A phenylalanine on one strand of the target was the landmark of this site, with three side chains from one binder helix leaning against it. The target was a nucleotidyltransferase family protein from Bacillota, possibly just one domain of it, and the binder was an 87-residue minibinder. Every structure and outcome here was a computational prediction, and none came from an assay.

Target sequence: MAVSCIVMASGMSKRMNENKLLLTLNKKMIFEYILDTISRIDFDEVIVVTRFKEIIDYSKKYKYKVVINKNFEEGQASSIRLGVNSAKKNNDYMFFVADQPFIREKTINYILEKNKENKGKIIVPYYNGLKGNPVVFGNIFRKDLLNLSGDKGGSIVIKQNKDRVKNIFIKTEDSFENFDIDNKKDYEVLKRKYEK

Starting binder: LSEEIEERARRALRLARLVLAGDPAANKDDERRGSSYEEFGSDEDEEPEFKAKRHLIHAESLLAKVDSPELRRELREVREGYERFLQ

Backbone model:
């Protein structure tokens, strides 16, 4: 498989008083869920872009490559550039967010299959009609991703390359797969659903 | 619960109608809480055909969870409008 997994785990917790990635569900930190799931997928490499010691240390369990983002406050572009720059030049790039703990292996593998069927494209998943992650960029977009600056993110590359975007629809019956944590209310929803 | 799901379905159908009418209000009420990397999730330049389709799919998924004949009738009407829009 010629896909690099890039985990974006250096984000700010502006809408919460604490680091949302270190909050727990069933005695397991939010970020641990996605890192465990990724370990069961046959990626060519896994790169974790983070600034948090807990995530650095946990990544050693799976021998993931860790890239420290000292410039996280410059915006999302810095994390994307660091991840892509560390990734193999000729691989496709699949981006995960660390605050989406419950995406399933089956869904990740389905997205990877669609990427194989659609070489040289950007794969954008829609869960029951709602745009989500992970997004896959073909290797031909490496230069575009490396040229991101300031607070600009991957959506600029998508906008500039609409003719090469493959939107895929994922039907799921009760999807917390596409659920990410942005605020305390989101965390309380997950606690109610998953903790006893 | 059921009422919350119905309200979300009404919103999705309203957004689909706004897209089909070319109304920019469709860009203000989008339910897009599925990603912390909203920079990947920008739909600012989505084609109207695709944008209407995804709102209809969202409404369908919600209406599968509730018993609302009136909203299912509305869904059919919006879907028929979508099919005409494609022509």
């Amino acid at each position: 498989m010629a896909v690099s997994c890039i985990v974006m785990a250096s984000g700010m917790s502006k809408r919460m008083n604490e680091n949302k990635l270190l909050l727990t569900l069933n005695k397991k930190m939010i970020f641990e869920y996605i890192l465990d799931t990724i370990s069961r997928i046959d990626f060519d490499e896994v790169i974790v872009v983070t600034r948090f010691k807990e995530i650095i240390d946990y990544s050693k369990k799976y021998k993931y490559k860790v890239v420290i983002n000292k410039n996280f406050e410059e915006g999302q572009a810095s994390s994307i550039r660091l991840g892509v720059n560390s990734a193999k030049k000729n691989n496709d790039y699949m981006f995960f967010v660390a605050d989406q703990p419950f995406i399933r292996e089956k869904t990740i593998n389905y997205i990877l299959e669609k990427n194989k069927e659609n070489k040289g494209k950007i794969i954008v998943p829609y869960y029951n009609g709602l745009k989500g992650n992970p997004v896959v960029f073909g290797n031909i977009f490496r230069k575009d991703l490396l040229n991101l600056s300031g607070d600009k993110g991957g959506s600029i590359v998508i906008k500039q390359n609409k003719d090469r975007v493959k939107n895929i629809f994922i039907k799921t019956e009760d999807s917390f797969e596409n659920f990410d944590i942005d605020n305390k209310k989101d965390y309380e929803v997950l606690k109610r659903k998953y903790e006893k | 619960l059921s009422e919350e799901i119905e309200e979300r379905a009404r919103r999705a159908l309203r957004l689909a109608r706004l897209v089909l009418a070319g109304d920019p209000a469709a860009n203000k009420d989008d339910e897009r809480r599925g990603s912390s990397y909203e920079e990947f999730g920008s739909d600012e330049d989505e084609e109207p055909e695709f944008k209407a389709k995804r709102h209809l799919i969202h409404a369908e998924s919600l209406l599968a969870k509730v018993d609302s004949p009136e909203l299912r009738r509305e869904l059919r009407e919006v879907r028929e409008g979508y099919e005409r829009f494609l022509q």

That landmark was the target's Phe169, which formed a patch with Tyr126 beneath binder helix 4. Binder helix 3 reached a second, hydrophobic patch around the target's Phe95 and Phe137. Each step was made on the best design so far and compared with it.

## Step 1: Phe40 and Glu44

The binder's Phe40 went to Tyr and Glu44 to Met. Phe40, on helix 3, had nestled among the target's Ile80, Phe95, Val135, Phe137 and Gly154, while Glu44, in a loop, only grazed its Lys159. The predicted verdict was detrimental. The binder shifted, leaving Tyr40 against the target's Ile156 and Met44 without a lasting partner. The greasy pocket probably had no place for a hydroxyl, though neither change was tested alone.

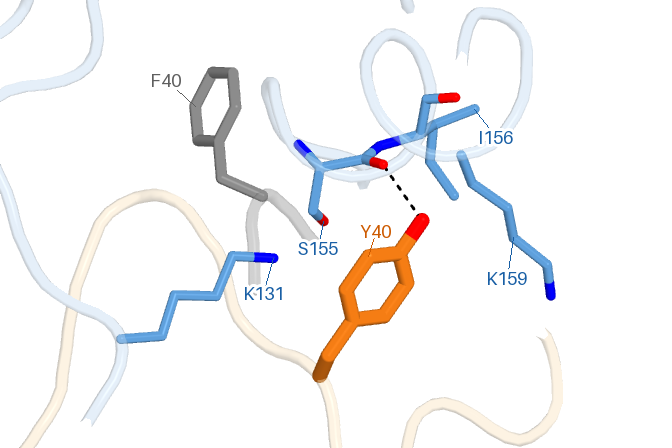
Phe40 to Tyr near the target's Lys131, Ser155, Ile156 and Lys159, with the old binder laid onto the new pose (old side chain gray, new orange, target blue). The close-ups each come from a single predicted structure, whose polar contacts are dashed; only those that persist from model to model count as bonds in the text.

## Step 2: Phe50

The binder's Phe50 went to Gly, at a helix 4 position touching the target's Tyr126, Asn167 and Phe169. Taken alone, this change was predicted to make binding far weaker. No reliable placement emerged. Glycine removes the ring and tends to loosen helices, and either effect could have mattered.

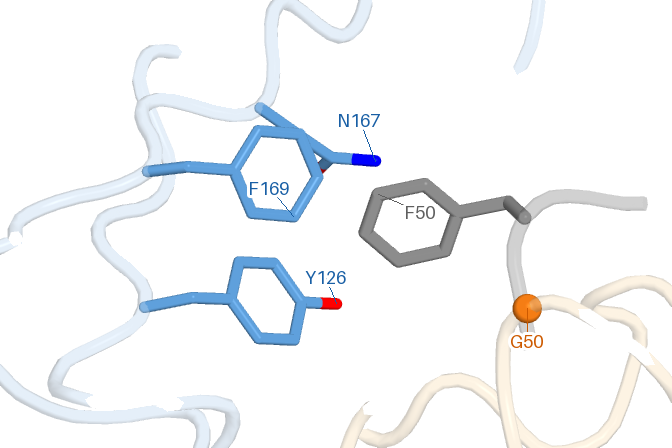
Phe50 to Gly beside the target's Tyr126, Asn167 and Phe169.

## Step 3: Ile57

The binder's Ile57 went to Thr. Two turns along helix 4, it had rested against the target's Asn128 and Phe169. Introduced into the binder, threonine badly compromised the predicted affinity. The binding position became uncertain. Both residues are beta-branched, but threonine is smaller and polar, so it probably covered the target's ring poorly.

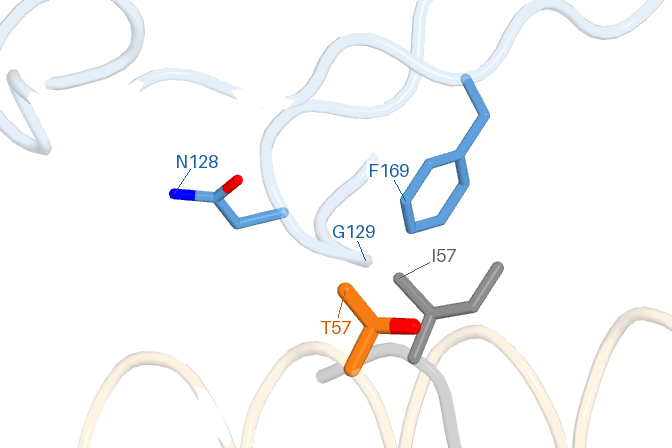
Ile57 to Thr near the target's Asn128, Gly129 and Phe169.

## Step 4: Ser42 and Ile57

The binder's Ser42 went to Lys and Ile57 to Met. Ser42, in a loop, had a backbone hydrogen bond to the target's Lys131, and Ile57 lay against its Asn128 and Phe169. With both in place, predicted binding fell sharply. The complex could not be modelled with confidence. Lys42 may have repelled the target's lysine, and flexible methionine may have fitted worse than isoleucine.

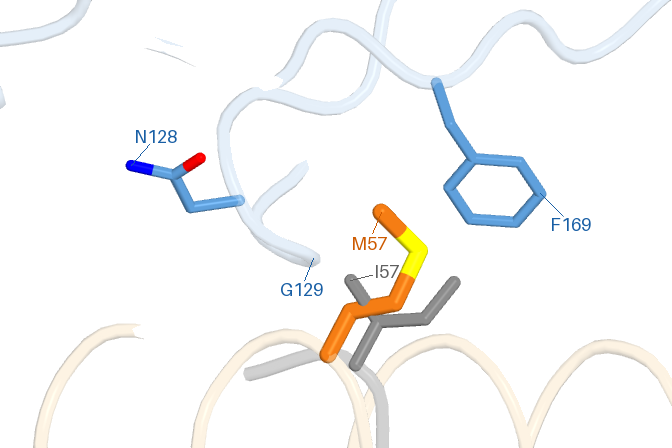
Ile57 to Met near the target's Asn128, Gly129 and Phe169.

## Step 5: Gly34 and Ile57

The binder's Gly34 went to Lys, again with Ile57 to Met. Gly34, just before helix 3, had brushed the target's Asp180, and Ile57 still met its Asn128 and Phe169. The computed call was that binding was down. Again there was no dependable pose. Both methionine variants had lost, hinting that hydrophobicity alone was not enough at 57, although each carried a second change.

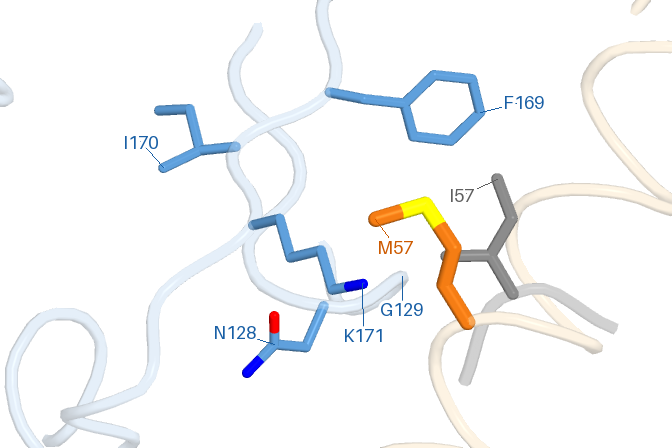
Ile57 to Met among the target's Asn128, Gly129, Phe169, Ile170 and Lys171.

## Step 6: Phe50 and Lys53

The binder's Phe50 went to Glu and Lys53 to Arg. Both helix 4 residues had touched the target's Phe169, and Phe50 also reached Tyr126 and Asn167. Predicted binding went down a long way. The binder found no convincing position. A carboxylate in place of a ring on an aromatic patch seemed the likelier cause than the conservative change at 53.

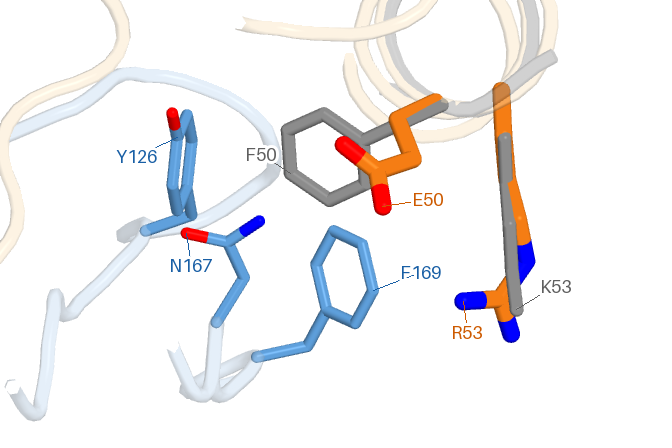
Phe50 to Glu and Lys53 to Arg, laid onto the earlier pose beside the target's Tyr126, Asn167 and Phe169.

## Step 7: Glu39

The binder's Glu39 went to Tyr, on helix 3, where it had leaned on the target's Gln76. The predicted verdict was beneficial, and this became the best design so far. Tyr39 kept that contact and added backbone-to-backbone hydrogen bonds with the target's Gly154 and Ser155. Since those bonds do not use the side chain, the ring probably helped by seating the helix better beside the hydrophobic pocket.

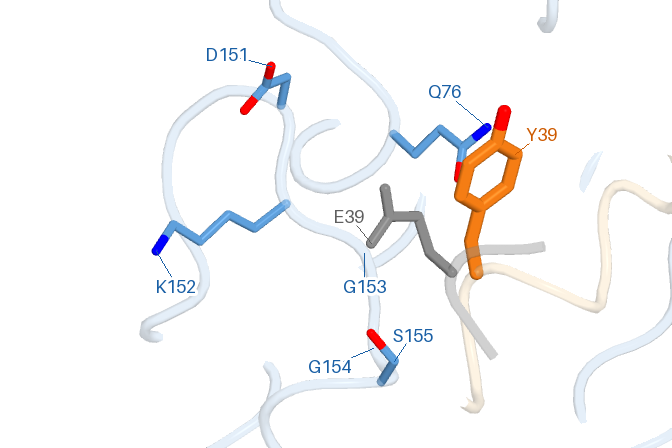
Glu39 to Tyr near the target's Gln76, Gly153, Gly154 and Ser155.

## Step 8: Phe50 and Arg54

The binder's Phe50 went to Arg and Arg54 to Trp. Both had contacted the target's Tyr126, with Phe50 also on Asn167 and Phe169, and Arg54 on Gly129. This variant was expected to bind far less tightly than the best design so far. Its placement was unresolved. A ring one helical turn away apparently could not replace Phe50, and tryptophan's bulk may have added trouble.

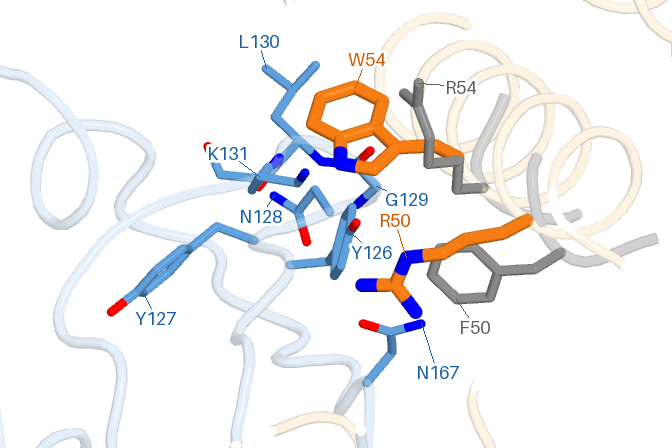
Phe50 to Arg and Arg54 to Trp, laid onto the earlier pose by the target's Tyr126 through Lys131 and Asn167.

## Step 9: Arg8 and Ser36

The binder's Arg8 went to Glu and Ser36 to Val. Arg8, on helix 1, had no regular target contact, while Ser36, on helix 3, made a backbone hydrogen bond to the target's Asp180. Together they improved the predicted affinity, and both were kept. Val36 settled against the target's Lys131 and Gly132, and the binder's Ser35 gained a hydrogen bond to Asn133. Glu8 stayed off the interface, so valine's added nonpolar surface was the more plausible cause, though it was not isolated.

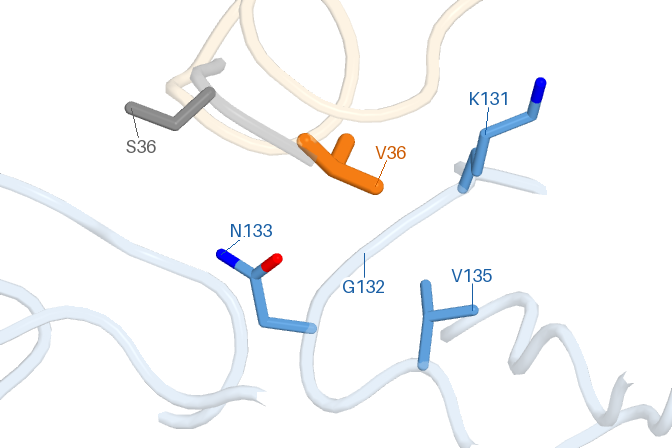
Ser36 to Val by the target's Lys131, Gly132, Asn133 and Val135, with the old binder laid onto the new pose.

## Step 10: Val19 and His55

The binder's Val19 went to Ala on helix 1, and His55 to Lys on helix 4. Neither had touched the target consistently. With both in place, predicted binding rose, and they were carried forward. The new residues made no lasting contact either. Elsewhere, the binder's Arg33 gained a hydrogen bond to the backbone of the target's Asp180, and its Glu44 a salt bridge to Lys159, while some other loop contacts disappeared. The contacts did not explain how the changes did this.

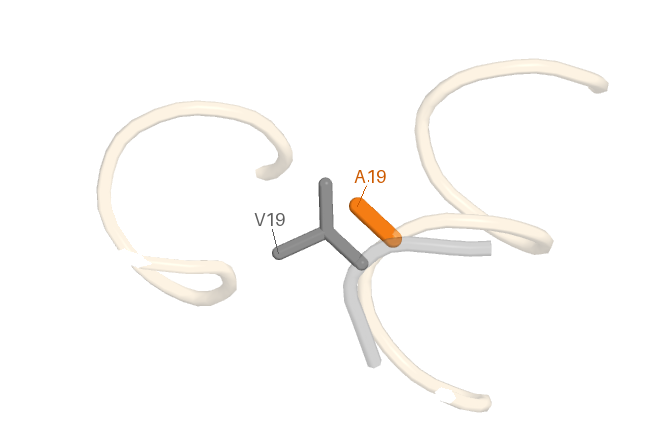
Val19 to Ala, with no target residue close enough to draw.

## Step 11: Ala12 and Val36

The binder's Ala12 went to Leu and Val36 to Gly. Ala12 sat off the interface on helix 1, while Val36 covered the target's Lys131, Gly132 and Asn133. The computed call was that binding was sharply down. Gly36 made a backbone hydrogen bond with Lys131, Leu12 found no target partner, and the binder's Arg33 lost bonds to the target's Asp180 and Asp186. This fitted a role for valine's side chain, though leucine might also have disturbed the binder's fold.

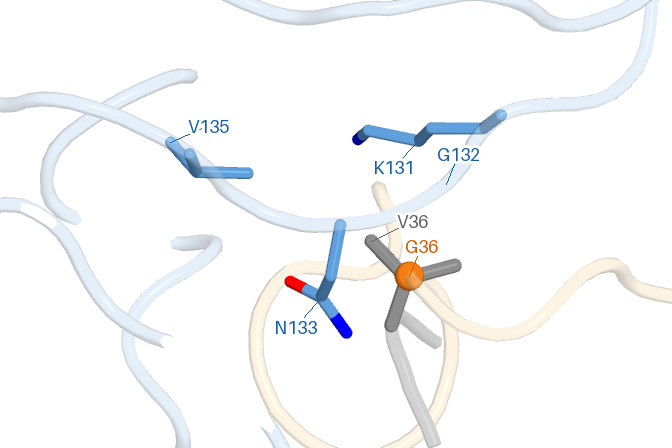
Val36 to Gly by the target's Lys131, Gly132, Asn133 and Val135.

## Step 12: Glu38 and Arg54

The binder's Glu38 went to Lys and Arg54 to Lys. Glu38, on helix 3, had sat near the like-charged Asp182 of the target, and Arg54 spanned its Tyr126 and Gly129. Predicted binding went down. Lys38 met the target's Gln76, Lys54 kept only Tyr126, and the binder's Arg33 again lost bonds to Asp180 and Asp186. Any relief from charge repulsion was apparently outweighed.

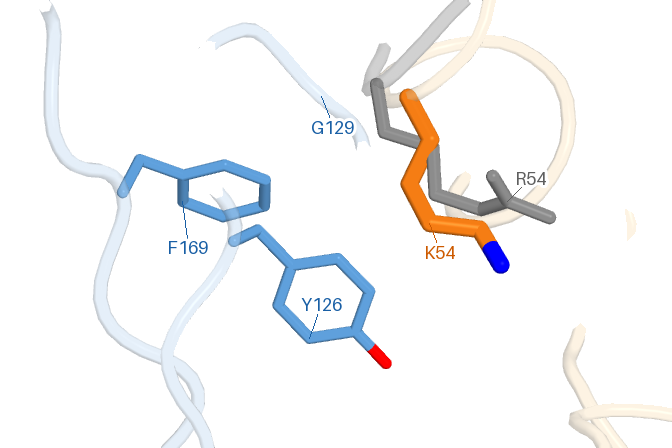
Arg54 to Lys near the target's Tyr126, Gly129 and Phe169.

## Step 13: Glu44 and Ser61

The binder's Glu44 went to Arg and Ser61 to Leu. Glu44 had formed a salt bridge with the target's Lys159, and Ser61, on helix 4, touched its Asn128. The predicted verdict was strongly detrimental. No trustworthy complex emerged. Arginine would turn an attraction into a repulsion, and leucine may have crowded the target's loop.

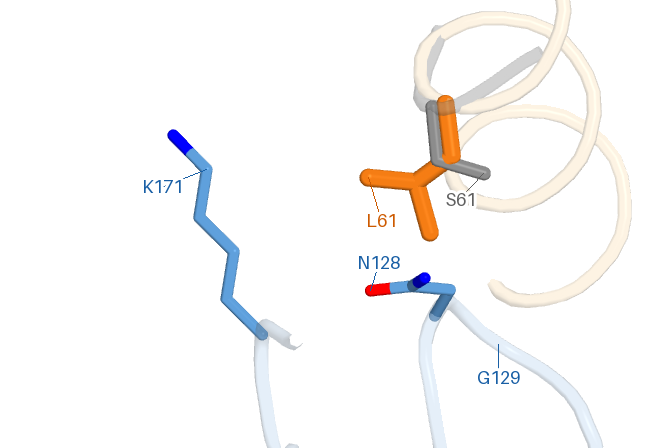
Ser61 to Leu, laid onto the earlier pose near the target's Asn128, Gly129 and Lys171.

## Step 14: Gly41 and Lys65

The binder's Gly41 went to Pro and Lys65 to Met. Gly41, just after helix 3, had a backbone hydrogen bond to the target's Ser155, while Lys65, on helix 4, only skimmed its Ser175. This variant was expected to bind much less tightly. Its pose was uncertain. Proline restricts the backbone and lacks an amide hydrogen, so distortion next to the binder's Phe40 seemed the likelier problem.

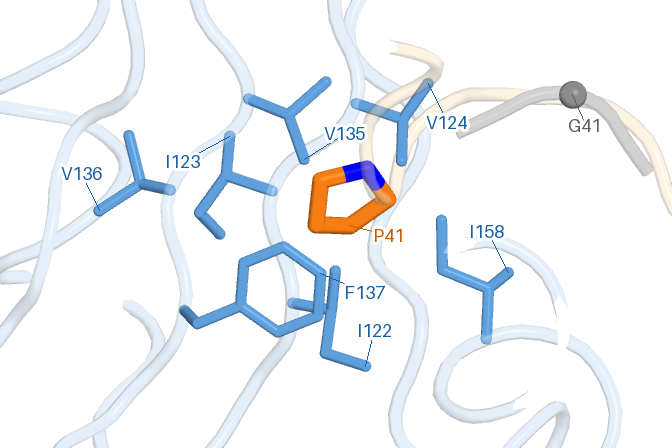
Gly41 to Pro, laid onto the earlier pose near the target's Val124, Val135, Phe137 and Ile158.

## Step 15: Glu38 and Arg54

The binder's Glu38 went to Trp and Arg54 to Asn. Glu38 had been near the target's Asp182, and Arg54 against its Tyr126 and Gly129. The pair compromised the predicted affinity. Trp38 lay against the target's Gln76 and made a backbone hydrogen bond to it, and Asn54 kept both neighbours. However, the binder's Arg33 lost bonds to Asp180 and Asp186, and its Glu44 lost Lys159, which may have cancelled the gains.

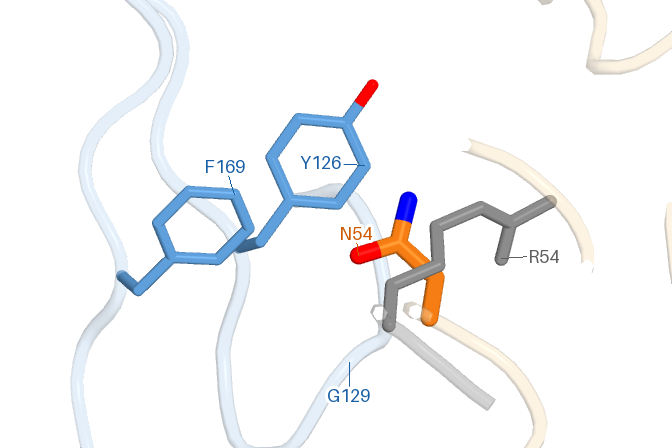
Arg54 to Asn near the target's Tyr126, Gly129 and Phe169.

## Step 16: Arg33 and Arg54

The binder's Arg33 went to Lys and Arg54 to Gln. From its loop, Arg33 had formed salt bridges with the target's Asp180 and Asp186, while Arg54 lay on Tyr126 and Gly129. With both in place, predicted binding fell. Lys33 held no stable contact. Gln54 additionally reached the target's Phe169, but the binder's Lys53 and Ile57 lost it. Positive charge alone seemed insufficient at 33, perhaps because arginine's forked tip can engage several partners.

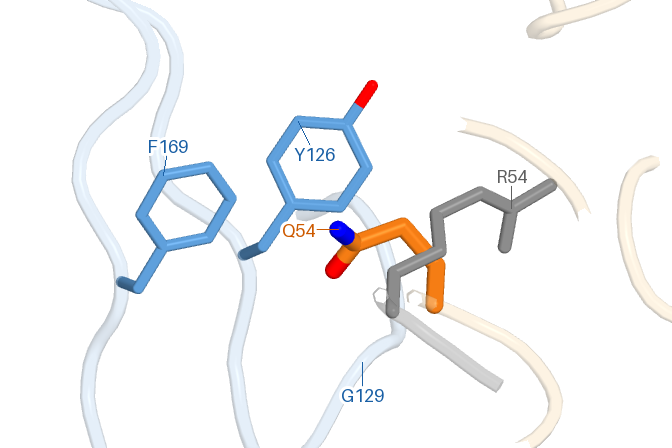
Arg54 to Gln near the target's Tyr126, Gly129 and Phe169.

## Step 17: Arg33 and Phe50

The binder's Arg33 went to Gln and Phe50 to Ile. Arg33 had held the target's Asp180 and Asp186, and Phe50 its Tyr126, Asn167 and Phe169. The computed call was that binding was far down. Gln33 merely grazed the target's Asp182, Ile50 had no lasting contact, and the binder's Lys53 and Ile57 came off Phe169. Both the lost charge and the lost ring probably contributed.

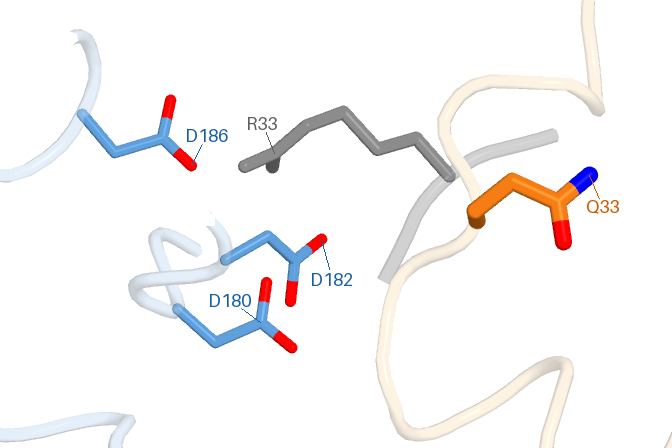
Arg33 to Gln near the target's Asp180, Asp182 and Asp186.

## What the predictions favored

The best design overall came from step 10 and carried Arg8 to Glu, Val19 to Ala, Ser36 to Val, Glu39 to Tyr and His55 to Lys. It was predicted to bind far better than the start, with a confidently modelled interface.

Final binder: LSEEIEEEARRALRLARLALAGDPAANKDDERRGSVYEYFGSDEDEEPEFKAKRKLIHAESLLAKVDSPELRRELREVREGYERFLQ

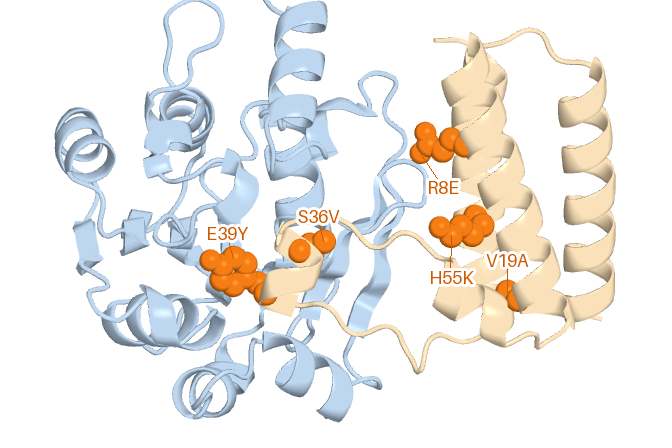
The whole final complex, with the target pale blue, the binder pale orange and the changed side chains as orange spheres.

On binder helix 4, the predictions favored an aromatic ring at 50 and isoleucine at 57, flanking the target's Phe169. These had the clearest evidence, since single changes at either caused large predicted losses. Every variant replacing the binder's Arg54 also lost, though always with a second change.

On helix 3, they favored Phe40 in the target's hydrophobic pocket, Val36 against its Lys131 to Asn133 loop, and Tyr39, which in the final model touched the target's Met8, Gln76, Ile80 and Val97. In the binder's loops, they favored Arg33 facing the target's Asp180 and Asp186, glycine at 41, and an acid at 44 facing its Lys159.

Binder changes to avoid were shrinking or adding polarity to residues 50 and 57 and, on the weaker evidence of paired changes, a hydroxyl at 40, glycine at 36, proline at 41, positive charge at 44 and bulk at 61.